# Fitting a nanobody to a PPC domain

A site that mixes charged and aromatic side chains poses two chemical problems. Polar groups need new partners when a binder displaces their water, while rings need a closely fitting surface. The target here, a PPC domain-containing protein from the Parcubacteria group, presented both. All structures and binding effects below were computed by structure prediction, not measured in a laboratory.

Target sequence: MKLILQENNISILKINHREGIFEELTKWAREHNVRAATFFFLGAADEVELWWYNTPEKKYYKKTFKEQWEITSGIGNIARKGGEVLIHMHGTFSDKEYRVYGGHINKMVVSGALELRMEVFQGSIEKAYDEETGLNLMQ

Starting nanobody: QVQLQESGGGLVQPGGSLRLSCAASGSILSNSYVGWYRQAPGKQRELVAAITSDGLTDYADSVKGRFTISRDNAKNTVYLQMNSLKPEDTAVYYCTADLSTTQEQYWGQGTQVTVSS

Numbering is sequential along each chain and follows no antibody scheme.

In the starting model, the nanobody's first two binding loops, CDR1 and CDR2, met a charged patch formed by target Arg30, Lys81 and Glu84. CDR3 lay across strands bearing target Trp51, Tyr60, His88 and Asn136, and reached Phe22 on a target helix. Each variant was made from, and compared with, the best design so far, called the baseline.

## p.Tyr33Glu + p.Asp54Trp + p.Ser100Asp

Predicted binding was greatly reduced, and no reliable pose emerged. The changes removed the CDR1 ring that had rested on target Lys81 and Glu84, and the CDR2 carboxylate that had paired with target Arg30. New acids near target Glu84 may also have been repelled.

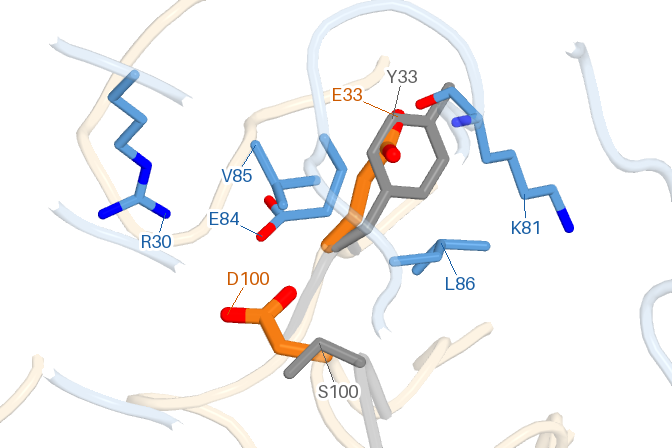
Changes p.Ser100Asp + p.Tyr33Glu laid onto the baseline pose, with old side chains gray, new ones orange and target residues, including Lys81 and Glu84, blue. Dashes in these pictures mark polar contacts in a single prediction; the text counts only contacts that most of the models share.

## p.Thr101Leu + p.Gln105Trp

These CDR3 changes were predicted to destabilize the complex severely, leaving its geometry uncertain. Binder Thr101 had touched target Phe22 and hydrogen-bonded to target Asn106, while binder Gln105 had lain against target Tyr129. Leucine lacks threonine's hydroxyl, and either larger replacement might have crowded the site.

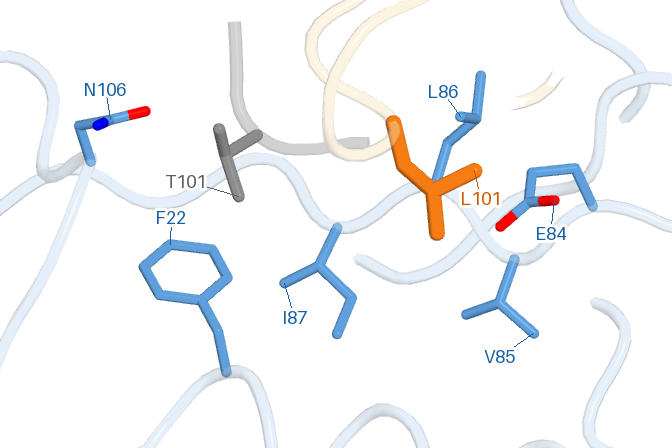
Change p.Thr101Leu on the baseline pose, with target Phe22 and Asn106.

## p.Ser100Gln + p.Thr102Gln + p.Tyr106Asp

Predicted binding was essentially unchanged, and the starting design remained the baseline. Binder Ser100 had only grazed the target strand from Val85 to Ile87. In the variant, binder Gln100 took over the contact of position 102 with target Trp51, while binder Gln102 met target Leu86 to His88 and hydrogen-bonded to the Ile87 backbone. This exchange may have balanced out. Binder position 106 made no lasting contact in either form.

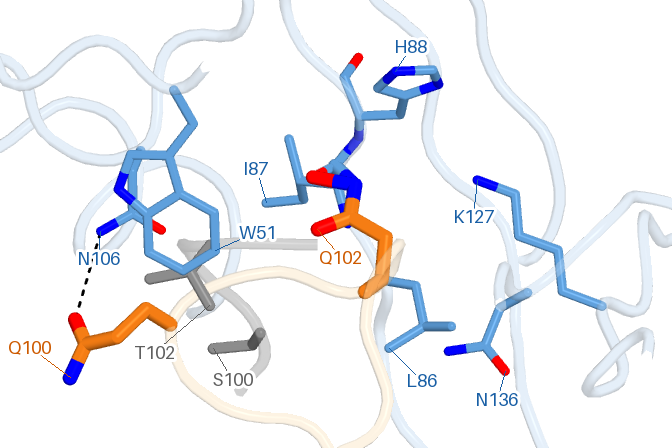
Changes p.Thr102Gln + p.Ser100Gln near target Trp51, Ile87 and His88, with the old binder laid onto the new pose.

## p.Tyr33Met + p.Ser53Trp + p.Thr101Leu

Predicted affinity decreased sharply, and the nanobody could not be placed with confidence. Binder Ser53, in CDR2, had hydrogen-bonded to target Arg30 and Glu84, a role for which a bulky indole seems poorly suited. The binder also lost its Tyr33 ring and Thr101 hydroxyl, so no single cause could be assigned.

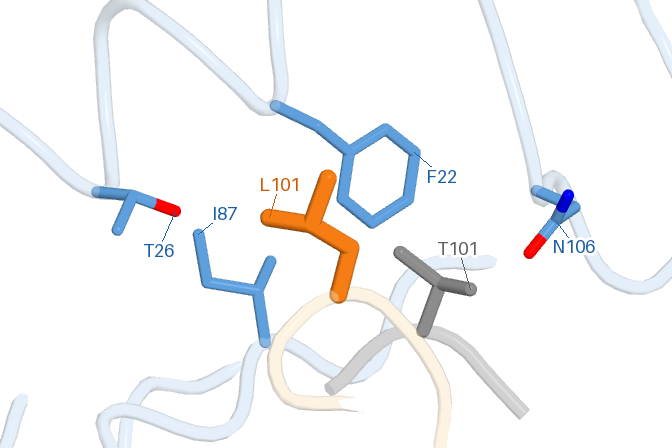
Change p.Thr101Leu with target Phe22, Thr26, Ile87 and Asn106.

## p.Ser53Gly + p.Thr101Val

This pair greatly reduced predicted binding and gave no dependable pose. Neither change added bulk, since valine is about the size of threonine, but each deleted a hydroxyl. Lost hydrogen bonds to target Arg30, Glu84 or Asn106 were therefore a plausible cause.

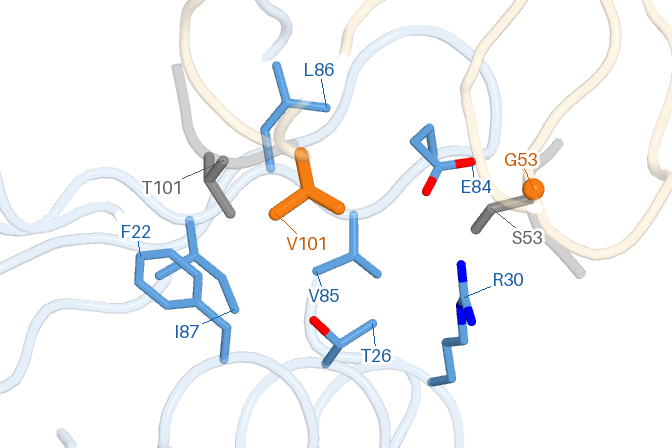
Changes p.Thr101Val + p.Ser53Gly with target Phe22, Arg30 and Glu84.

## p.Ser32Tyr + p.Tyr33Ile + p.Ser53Gly

Strong destabilization was predicted, with no trustworthy arrangement of the chains. Binder Ser32 had made no persistent contact, whereas binder Tyr33 and Ser53 had both engaged target Glu84. Replacing them together may have loosened the hold on the charged patch.

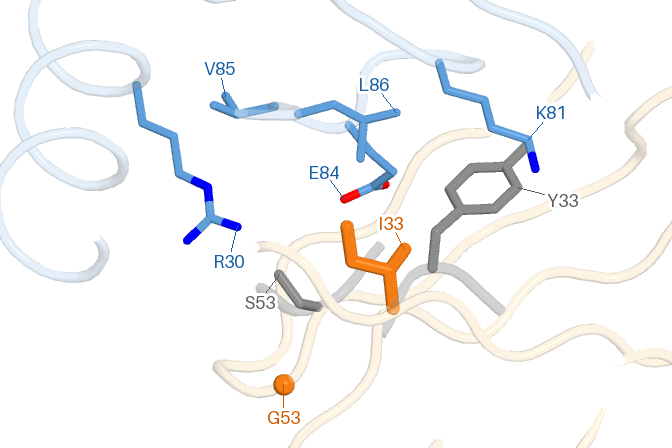
Changes p.Tyr33Ile + p.Ser53Gly with target Arg30, Lys81 and Glu84.

## p.Ser100Thr + p.Glu104Phe

Predicted binding was greatly improved, and both CDR3 changes entered the baseline. Where serine had made only glancing contact, binder Thr100 settled against target Glu84 and Leu86 and formed a main-chain hydrogen bond with target Ile87. Binder Glu104 had touched only target Tyr60, but phenylalanine also reached target Tyr53 and Lys58.

A ring probably suited these tyrosines and the lysine's hydrocarbon stem better than a carboxylate did, although the two changes were not tested separately. Nearby, binder Leu99 gained contact with target Trp51, and binder Thr102 with target His104.

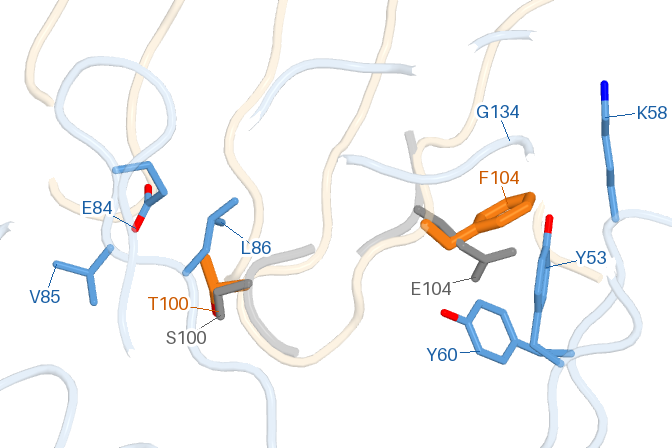
Changes p.Glu104Phe + p.Ser100Thr with target Tyr53, Lys58, Tyr60, Glu84 and Leu86.

## p.Ser53Asp + p.Gln103Thr + p.Phe104Trp

Predicted affinity decreased. Binder Asp53 traded serine's side-chain hydrogen bonds for a salt bridge to target Arg30, and binder Trp104 left target Lys58 but added target Trp51, His104 and Leu135. Binder Thr103, however, lost glutamine's contact with target Leu135 and its hydrogen bond to target Lys127. Those losses, or an acid placed beside target Glu84, may have outweighed the broader ring.

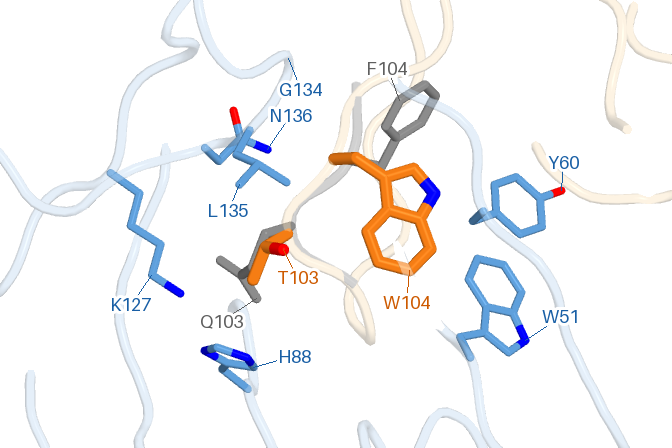
Changes p.Phe104Trp + p.Gln103Thr with target Trp51, Tyr60, Lys127 and Leu135.

## p.Asp98Ser + p.Thr102Ser + p.Gln103Pro

Together these CDR3 changes were predicted to stabilize the complex, and all were carried forward. Binder Ser98 hydrogen-bonded to target Lys81 and Asn136, giving up aspartate's salt bridge to the lysine. Binder Ser102 kept the contacts with target Trp51, Tyr60 and His104.

Binder Pro103 lost the bond to target Lys127 but still lay against target His88 and Leu135 and paired with the backbone of target Asn136. Proline restricts backbone motion and may have held the loop in its bound shape, though its contribution was not isolated.

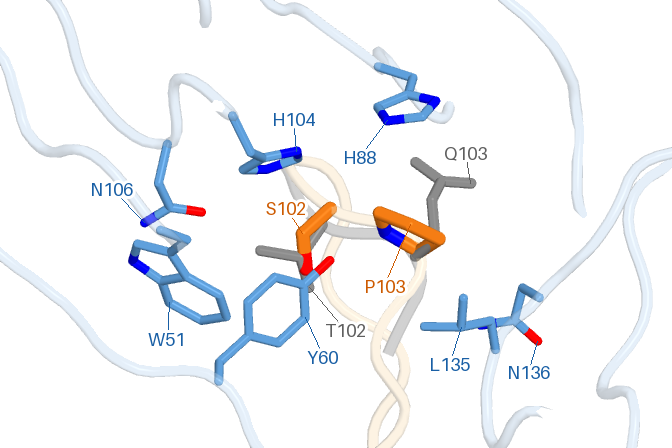
Changes p.Gln103Pro + p.Thr102Ser with target Trp51, His88, Leu135 and Asn136.

## p.Tyr33Arg + p.Ser102Thr + p.Phe104Glu

A large decrease in predicted affinity followed. Binder Arg33 hydrogen-bonded to the backbone of target Lys81 but brought a positive charge close to that lysine's own. Binder Thr102 retained only target Trp51, and binder Glu104 only target Tyr60. Repulsion and poorer coverage of the aromatic patch probably both contributed.

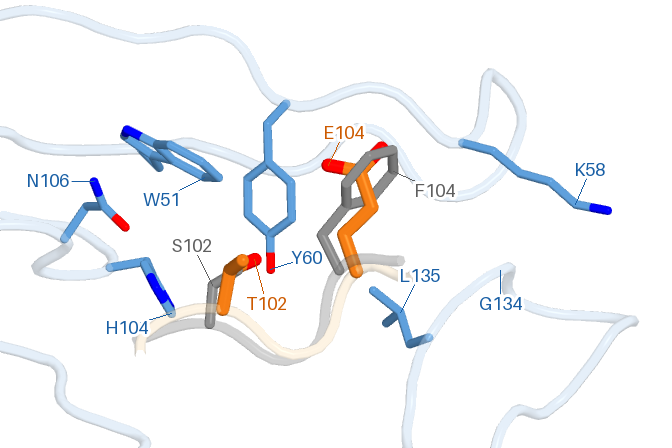
Changes p.Phe104Glu + p.Ser102Thr with target Trp51, Tyr60 and His104.

## p.Leu29Phe + p.Ser53Arg + p.Asp58Asn

Predicted binding improved, making this variant the baseline. Binder Arg53 kept the backbone hydrogen bond to target Glu84 and added packing and a salt bridge there, despite lying near the like charge of target Arg30. Also in CDR2, Asn58 hydrogen-bonded to the target loop backbone at Gly82, where aspartate had made no steady contact. These gains may explain the result. Binder position 29 stayed out of the interface, though an indirect effect remained possible.

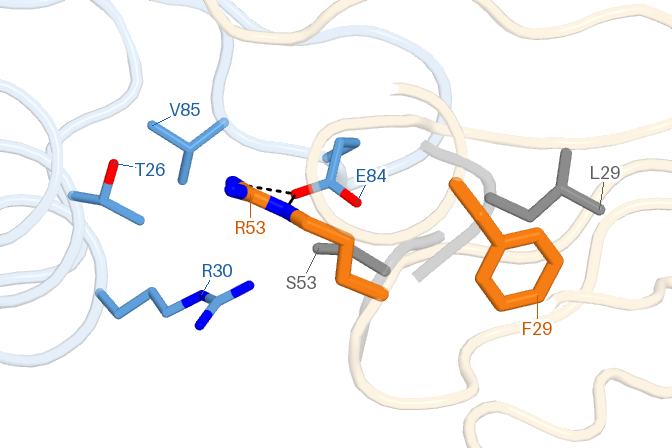
Changes p.Ser53Arg + p.Leu29Phe with target Arg30 and Glu84.

## p.Asn58Arg + p.Pro103Gly

The pair was predicted to destabilize the complex. Binder Arg58 merely brushed target Gly82, without asparagine's hydrogen bond. Binder Gly103 preserved the backbone bonds to target Asn136 but lost the packing against target His88 and Leu135, and it may have made the loop more flexible.

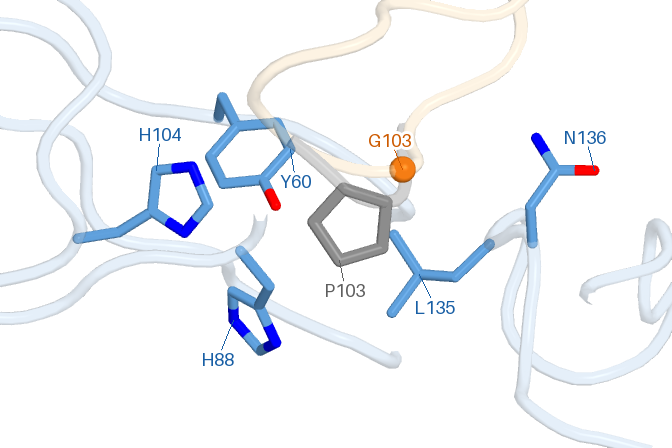
Change p.Pro103Gly with target His88, Leu135 and Asn136.

## p.Tyr33Ile + p.Leu99Pro + p.Thr100Ser

Predicted binding was reduced. Binder Ile33 still touched target Lys81 and Glu84, but binder Pro99 lost leucine's contact with target Trp51. Binder Ser100 kept its backbone bond to target Ile87 while losing the packing against target Glu84 and Leu86, which suggested a use for threonine's methyl group.

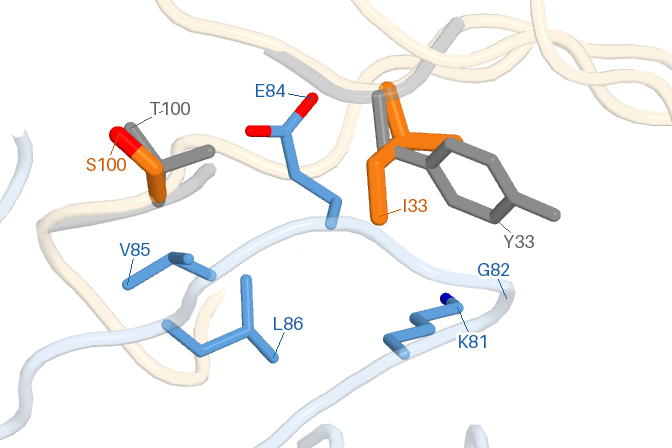
Changes p.Thr100Ser + p.Tyr33Ile with target Lys81, Glu84 and Leu86.

## p.Ser98Asp + p.Leu99Lys + p.Pro103Ala

With these changes, predicted affinity decreased. Binder Asp98 restored the salt bridge to target Lys81, and binder Lys99 still reached target Trp51. However, binder Ala103 no longer touched target His88, and binder Gln105 lost its hydrogen bonds to target Lys81 and Asn136. The recovered charge pair apparently did not compensate.

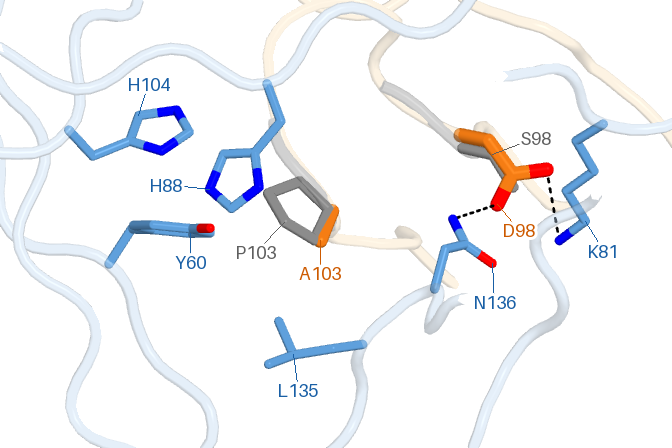
Changes p.Pro103Ala + p.Ser98Asp with target Lys81, His88 and Asn136.

## p.Arg53Phe + p.Thr101Val + p.Pro103Arg

The complex was predicted to be far less stable. Binder Phe53 leaned on target Arg30 but forfeited the salt bridge to target Glu84. Binder Val101 kept its contact with target Phe22 without threonine's hydrogen bonds to target His104 and Asn106. Because binder Arg103 preserved proline's contacts and added a hydrogen bond to target His88, the other changes offered the more visible explanation, though loop rigidity may also have suffered.

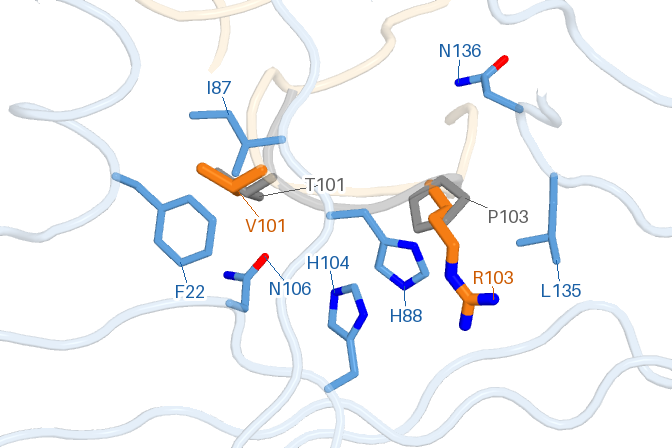
Changes p.Pro103Arg + p.Thr101Val with target Phe22, His88 and Asn106.

## p.Ser102Arg + p.Phe104Arg

Predicted affinity decreased steeply, and no credible pose was found. Binder Ser102 and Phe104 had together covered target Trp51, Tyr53, Tyr60 and His104. Long cationic side chains may have fitted this surface poorly, particularly with target Lys58 nearby.

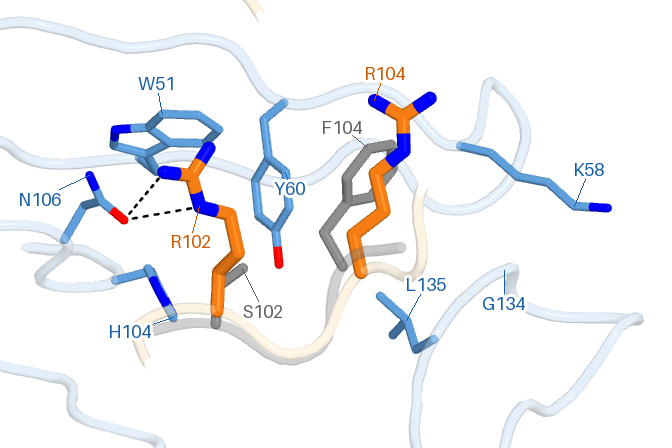
Changes p.Phe104Arg + p.Ser102Arg with target Trp51, Lys58 and Tyr60.

## The resulting design

The best design carried p.Leu29Phe + p.Ser53Arg + p.Asp58Asn + p.Asp98Ser + p.Ser100Thr + p.Thr102Ser + p.Gln103Pro + p.Glu104Phe. Its predicted binding was greatly improved over the start, and its interface was modelled with confidence. The nanobody framework also took part, with Arg45 pairing with target Glu131 and Trp107 meeting target Tyr129.

Final sequence: QVQLQESGGGLVQPGGSLRLSCAASGSIFSNSYVGWYRQAPGKQRELVAAITRDGLTNYADSVKGRFTISRDNAKNTVYLQMNSLKPEDTAVYYCTASLTTSPFQYWGQGTQVTVSS

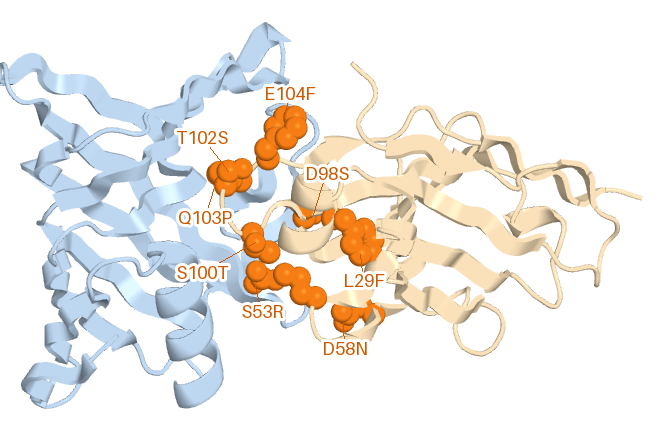
The whole final complex, with the target pale blue, the binder pale orange and side chains that differ from the start as orange spheres.

## What this target wants from a binder

The predictions favored an interface carried mainly by CDR3. Against the target's aromatic patch, they preferred binder Leu99, a small Ser102 and a phenyl ring at 104. Binder Thr100 and Pro103 combined compact packing with backbone hydrogen bonds to target strands, while binder Thr101 offered nonpolar surface to target Phe22 and a hydroxyl to target Asn106.

Around the charged patch, they favored binder Tyr33 across target Lys81 and Glu84, binder Arg53 paired with that glutamate, and neutral hydrogen-bonding side chains at binder positions 58, 98 and 105.

They disfavored charge at binder position 104, purely hydrophobic replacements at 101, and loss of binder Tyr33 or Pro103. An added salt bridge or a larger ring did not guarantee improvement. Since every variant combined several changes, each preference for a single position remains an inference.